# Side-chain replacements in a minibinder against an EthD domain protein

The target is an EthD domain-containing protein from an uncultured Rubrobacteraceae bacterium: MTKAMFTLYRRTDMSGDQFRDYWQNTHALIAVKMPGLKKYVQNHALATEEGEPPIAGIAEVYFDSVETMQDALSSPEGEAAIADLQNFTDAEKTTTVVVDEVEVV

The starting design is a 74-residue helical minibinder: HKTRREQRKEQKSILRKQKIIFKKLKGLATKEEVAELKRLLAEAERLIKEGDYDAAYRVLIDILLILLPIMIRQ

Structure prediction before any mutation:
Amino acid sequence: MTKAMFTLYRRTDMSGDQFRDYWQNTHALIAVKMPGLKKYVQNHALATEEGEPPIAGIAEVYFDSVETMQDALSSPEGEAAIADLQNFTDAEKTTTVVVDEVEVV
Amino acid sequence: HKTRREQRKEQKSILRKQKIIFKKLKGLATKEEVAELKRLLAEAERLIKEGDYDAAYRVLIDILLILLPIMIRQ
Repeated sequence: MTKAMFTLYRRTDMSGDQFRDYWQNTHALIAVKMPGLKKYVQNHALATEEGEPPIAGIAEVYFDSVETMQDALSSPEGEAAIADLQNFTDAEKTTTVVVDEVEVV
Repeated sequence: HKTRREQRKEQKSILRKQKIIFKKLKGLATKEEVAELKRLLAEAERLIKEGDYDAAYRVLIDILLILLPIMIRQ
């Protein structure tokens, strides 16, 4: 399977709880509509003694191939999911990697 | 386990669609992004034509990783 991973940064005008709630309860409903999406995983960063971490989370989206991923991200549903990022993330800081996942155990 | 014929077909399709996406997003891209995309699109096309599908695949990923930030800014 082909996976894209997005490193998400919290908007400075949102609390950590507001970010987590929007991502889990609002953005997720938009993201899961992407065609060909096989799995969607939200990795919510844990707060530490220093408070909210700089990286607020990592989103993982799984597809059968790079072709189906590219088609999904450029679809109307994918465009909607990407556009929604600005509602809860500092979208300019978002980083992306496309990977082949190797499960060792 | 893709055959070489399947690799060629898939990579041609990815590249064709990347050219369409690039044309749509060109006005939002920086001059540096436009120049790099033009170079990489040409390189991917050359590598597919030469049958170097491992190298072409890596270039197609490079293109996607440039296009994605532009989509996010859209």

Binder helix 1 makes largely polar contacts with a target helix bearing E67, Q70 and D71. Binder helix 3 lies across a more hydrophobic surface, formed by target helix residues such as V66, L73 and I82 and strand residues T96 and V98.

Every structure and effect described here is computed rather than measured. Each variant is built on and compared with the reference, the best design so far. Replacements always refer to the binder.

## S13A+K17R

As for S13A+K17R, the binder ends up with weaker predicted binding. On helix 1, alanine cannot make serine's hydrogen bond to target E67. Arginine keeps lysine's salt bridge to target D71 but loses the one to E67. Either loss could matter.

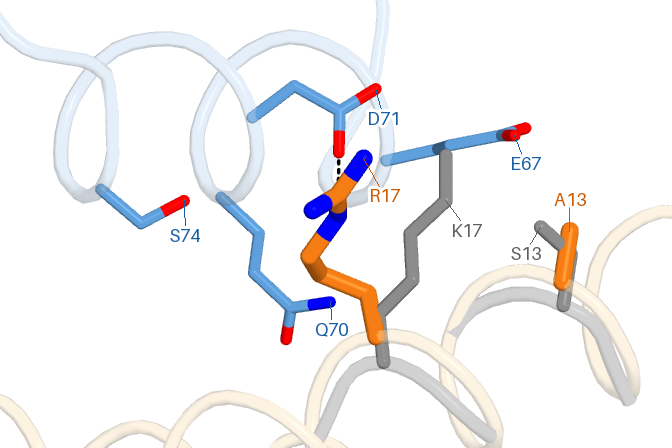
S13A+K17R near target E67, Q70 and D71, with old side chains gray, new ones orange and target residues blue. Here and below, any dashes link polar atoms that lie close in one sampled model; the text counts only contacts that most of the models share.

## L64V

The computed verdict on L64V is detrimental. On helix 3, leucine only grazes target V66, M69, Q70 and V98, and the shorter valine no longer reaches V66 or V98. Shrinking it probably leaves a loose spot emptier.

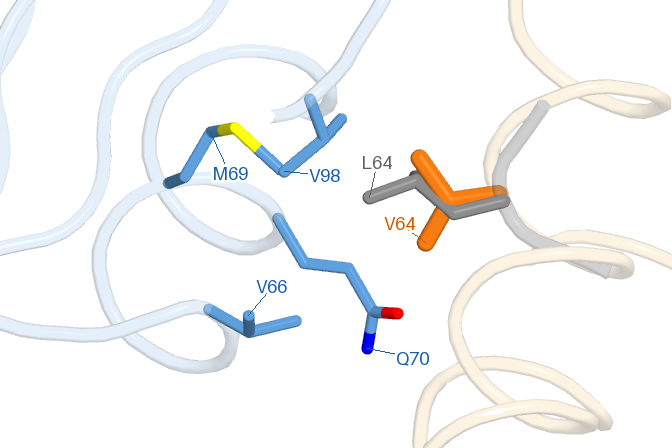
L64V near target V66, M69, Q70 and V98.

## E10F+Q18L

E10F+Q18L pushes predicted binding sharply downward. The pair removes a like charge near target E67, but also the glutamine that hydrogen-bonds to target Q70. The complex cannot be modelled reliably, so the effects of these helix 1 replacements stay unresolved.

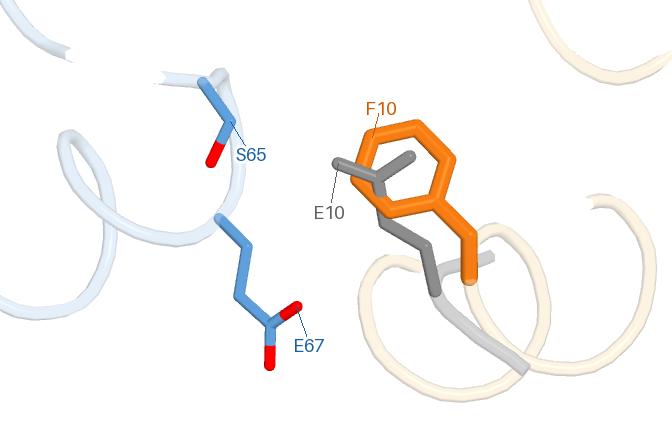
E10F near target S65 and E67.

## K17R+L64G

K17R+L64G is predicted to strongly disfavor complex formation. No trustworthy arrangement emerges, so the new contacts are unknown. Glycine removes the side chain at 64 and tends to destabilize helices, a plausible cost, though arginine may contribute too.

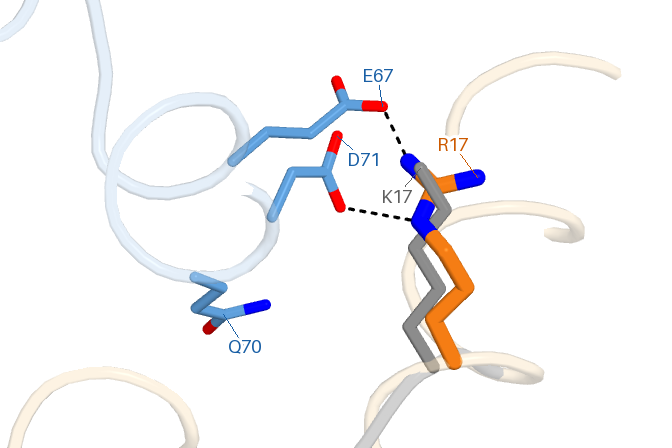
K17R near target E67, Q70 and D71.

## L68Q

With L68Q, the binder is expected to bind worse. Glutamine keeps this helix 3 position against target L73 and T96 and adds a hydrogen bond to T96. That bond apparently does not repay the cost of taking a polar amide out of water.

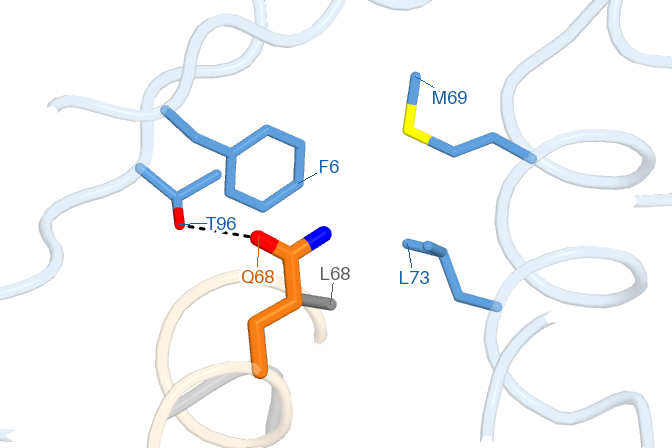
L68Q near target F6, M69, L73 and T96.

## L64F+Q74N

The model rates L64F+Q74N as beneficial. Phenylalanine rests against target M69, Q70, L73 and V98, where leucine made only glancing contact, and binder L68 now meets target F6. The terminal asparagine merely brushes target Q86. The ring is the likelier cause, although it is not tested alone. This variant becomes the reference.

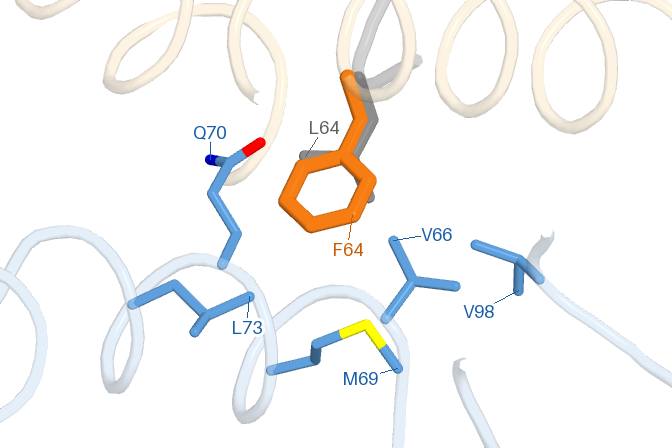
L64F near target M69, Q70, L73 and V98.

## Y57E+M71R

Y57E+M71R moves predicted binding upward. On helix 3, glutamate still touches target V66 as tyrosine did. Arginine keeps methionine's contact with target I82 and adds a hydrogen bond to the backbone of target L73. Its long stem and polar tip may suit this spot, though the credit cannot be divided. Both carry forward, despite binder K17 losing its bridge to target E67.

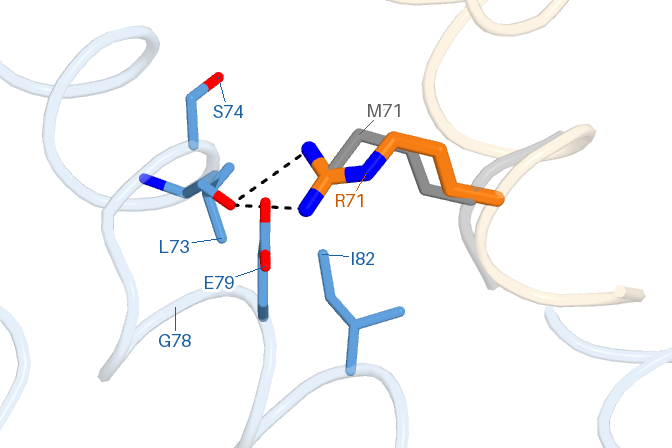
M71R near target L73, S74, E79 and I82.

## Q18E+I61Y

Q18E+I61Y likely disfavors complex formation, by a wide margin. Glutamate loses glutamine's hydrogen bond to target Q70. Tyrosine keeps isoleucine's contacts with target V66 and V98 and also reaches Q70, while binder I14 loses its backbone hydrogen bond there. Either the charge or the bulk could be disturbing the contacts around Q70.

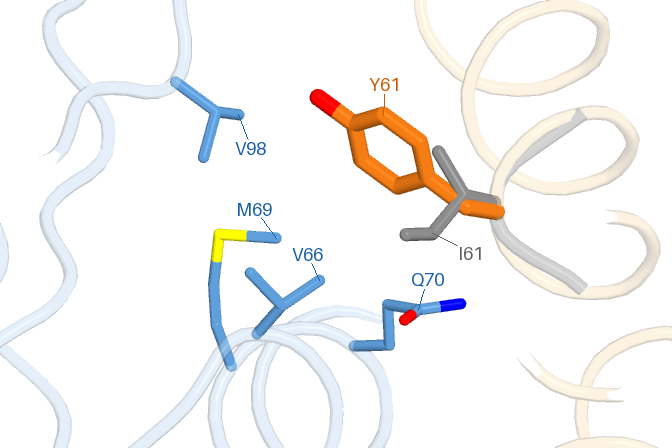
I61Y near target V66, Q70 and V98, with the old binder laid onto the new pose.

## I14K

I14K leaves the binder with much weaker predicted binding. Isoleucine lies against target V66 and E67, with a backbone hydrogen bond to target Q70; lysine retains only the E67 contact. Binder S13 and Q18 lose their hydrogen bonds too, suggesting that isoleucine seats this stretch of helix 1.

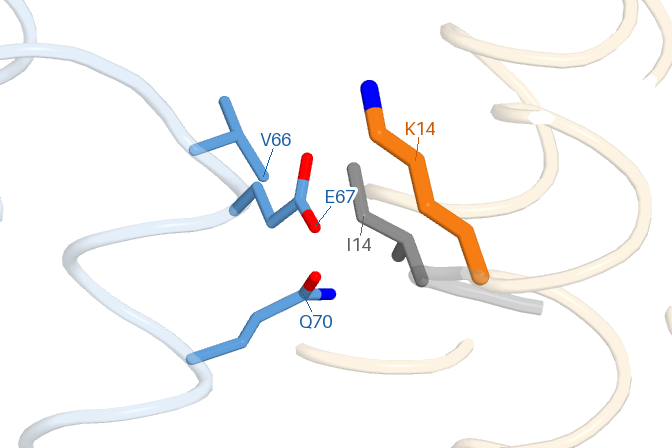
I14K near target V66, E67 and Q70.

## I61L

I61L comes out as detrimental in the prediction. Leucine keeps the contact with target V98 but gives up V66, and binder L65 slips off V98. The side chains are isomers, so branching shape probably matters here.

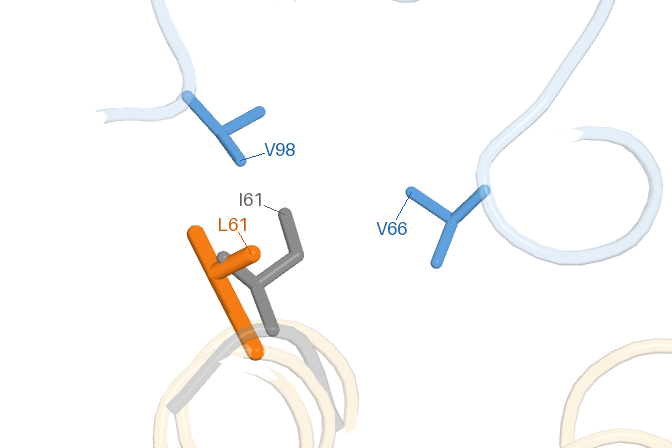
I61L near target V66 and V98.

## P69K

P69K nudges no new side chain onto the target.
Correction aside, see below.

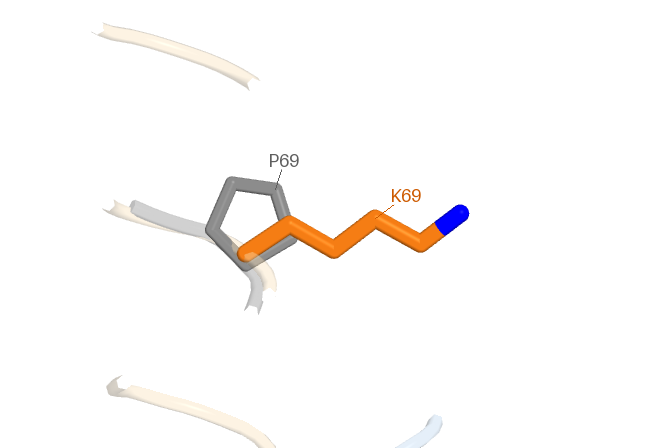
P69K, with no target residue close enough to be drawn.

## K17R+I72V

K17R+I72V is predicted to strongly disfavor complex formation. Arginine preserves the salt bridge to target D71. Near the end of helix 3, valine stays against target L85, A91 and T94 and picks up I82, but loses isoleucine's contact with F6. An underfilled pocket is plausible, although arginine may share the blame.

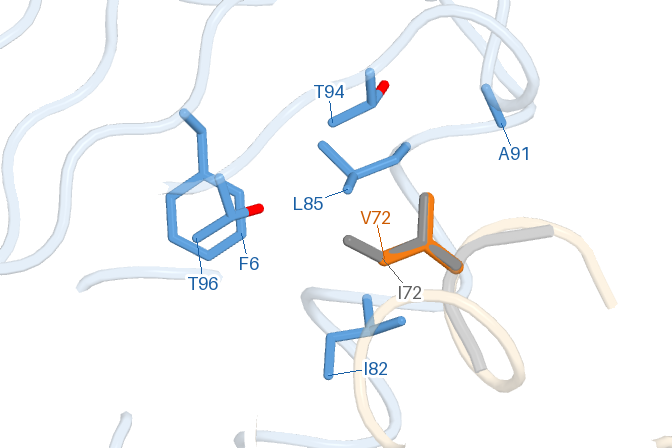
I72V near target F6, I82, L85, A91 and T94.

## I14M+N74D

As for I14M+N74D, the modelled binder ends up binding worse. Methionine retains isoleucine's contacts and leans on target Q70 as well, while aspartate, like asparagine, only skims target Q86. These contacts do not explain the decline; methionine's flexibility or the added charge might.

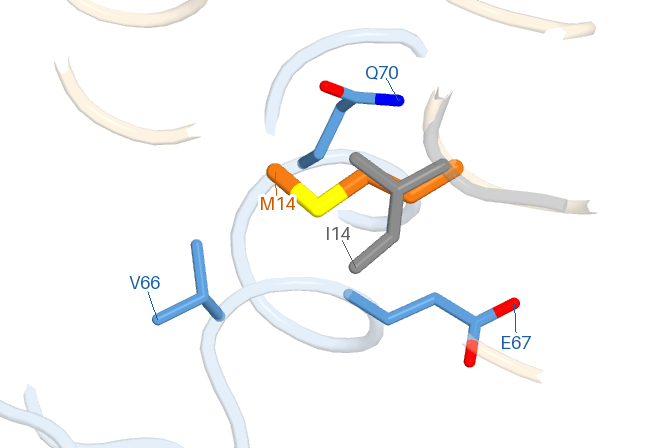
I14M near target V66, E67 and Q70.

## L67F

The computed verdict on L67F is inconsequential. Neither side chain at this helix 3 position engages the target persistently, and binder L68 losing touch with target I82 has no evident cost. The reference keeps leucine.

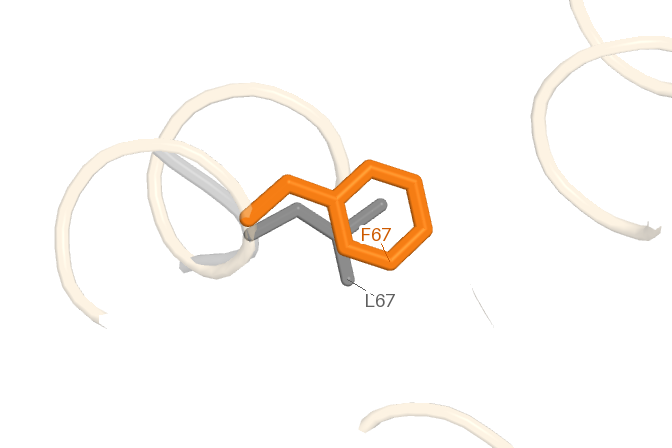
L67F, with no target residue near enough to show.

## L65Y

L65Y drives predicted binding steeply downward. Tyrosine keeps leucine's contacts with target T96 and V98, adds V97, and hydrogen-bonds to the V98 backbone. However, binder I61 loses target V98 and binder F64 loses target Q70. The ring may gain its contacts by displacing its helix 3 neighbors.

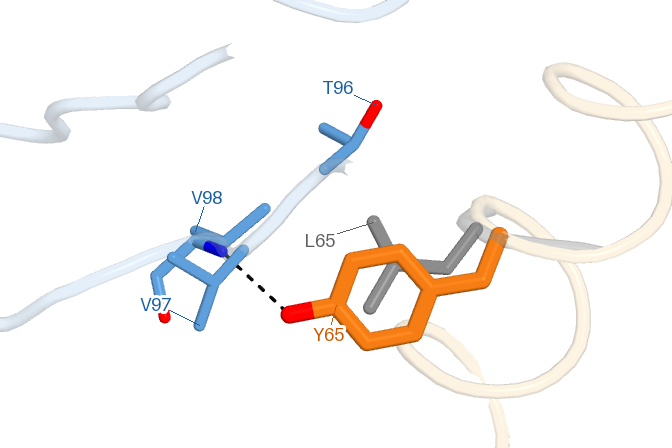
L65Y near target T96, V97 and V98.

## Q11N

Q11N likely favors complex formation. Neither amide at this helix 1 position holds a contact with the target. Elsewhere, binder E57 gains contact with target V66, while binder E10 and F64 lose target E67 and V98, respectively. These shifts offer no clear explanation. Q11N joins the reference.

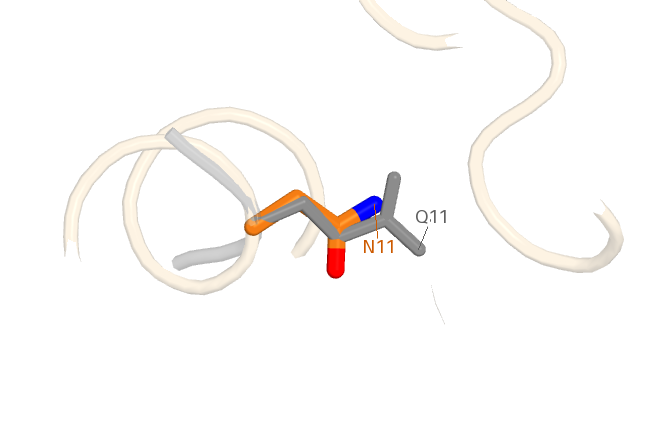
Q11N, with no target residue within drawing range.

## K17R

With K17R alone, the binder is expected to bind worse. Both side chains form a salt bridge with target D71, so the contacts do not account for the difference. Every variant carrying this arginine does worse than its reference, and here its cost is isolated.

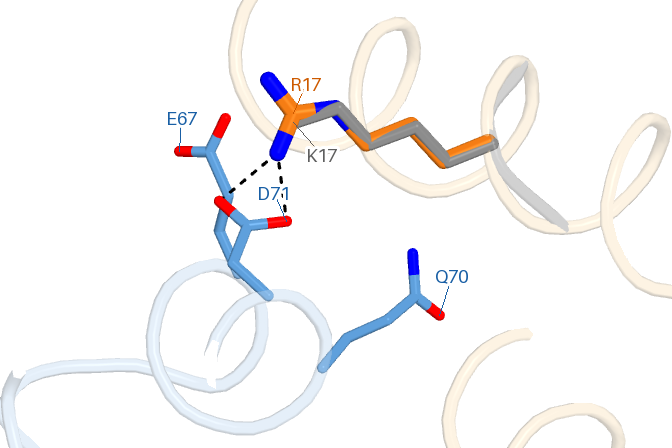
K17R near target E67, Q70 and D71.

## I61L+L65Q

The model judges I61L+L65Q detrimental. This time L61 touches both target V66 and V98, so a lost V66 contact cannot fully explain leucine's showing. Glutamine trades L65's nonpolar contacts with target T96 and V98 for a hydrogen bond to the T96 backbone. Since I61L also loses alone, glutamine's share is uncertain.

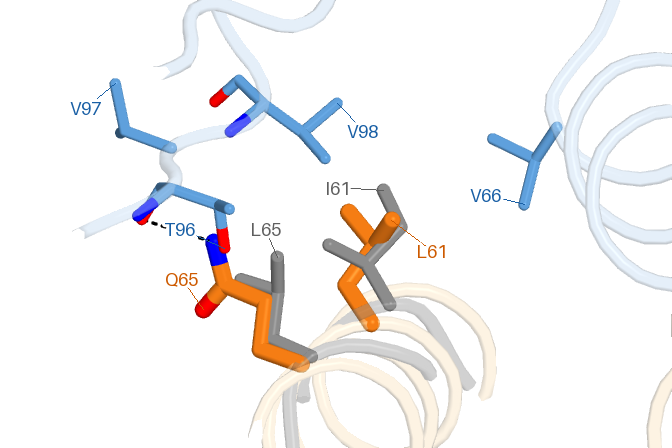
I61L+L65Q near target V66, T96, V97 and V98.

## The final design

The best design carries Q11N+Y57E+L64F+P69K+M71R+Q74N. Its interface is modelled with confidence, and its predicted binding is far better than at the start.

Its sequence is: HKTRREQRKENKSILRKQKIIFKKLKGLATKEEVAELKRLLAEAERLIKEGDYDAAERVLIDIFLILLKIRIRN

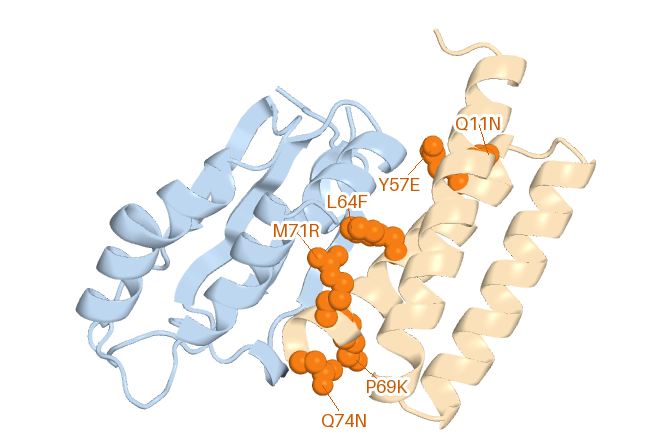
The final complex, with the target pale blue, the binder pale orange and side chains that differ from the start as orange spheres.

## What this target wants from a binder

The predictions favor a closely fitted hydrophobic face on binder helix 3: I61 against target V66 and V98, F64 against M69, Q70 and L73, L65 on the strand at T96 and V98, L68 against F6, I82 and T96, and I72 among F6, L85, A91 and T94. Beside it, binder R71 offers both nonpolar contact and a hydrogen bond to the target backbone. Support for F64, R71 and I72 comes from paired replacements.

On helix 1, they favor isoleucine at 14, flanked by polar partners: binder S13 for target E67, K17 for D71 and Q18 for Q70. Away from the interface, K69 and N11 help for reasons the contacts leave open.

The predictions argue against shrinking 64, lysine at 14, arginine at 17, leucine at 61, tyrosine at 65 and glutamine at 68. On the hydrophobic face, an extra hydrogen bond appears to be no substitute for a nonpolar side chain that fits.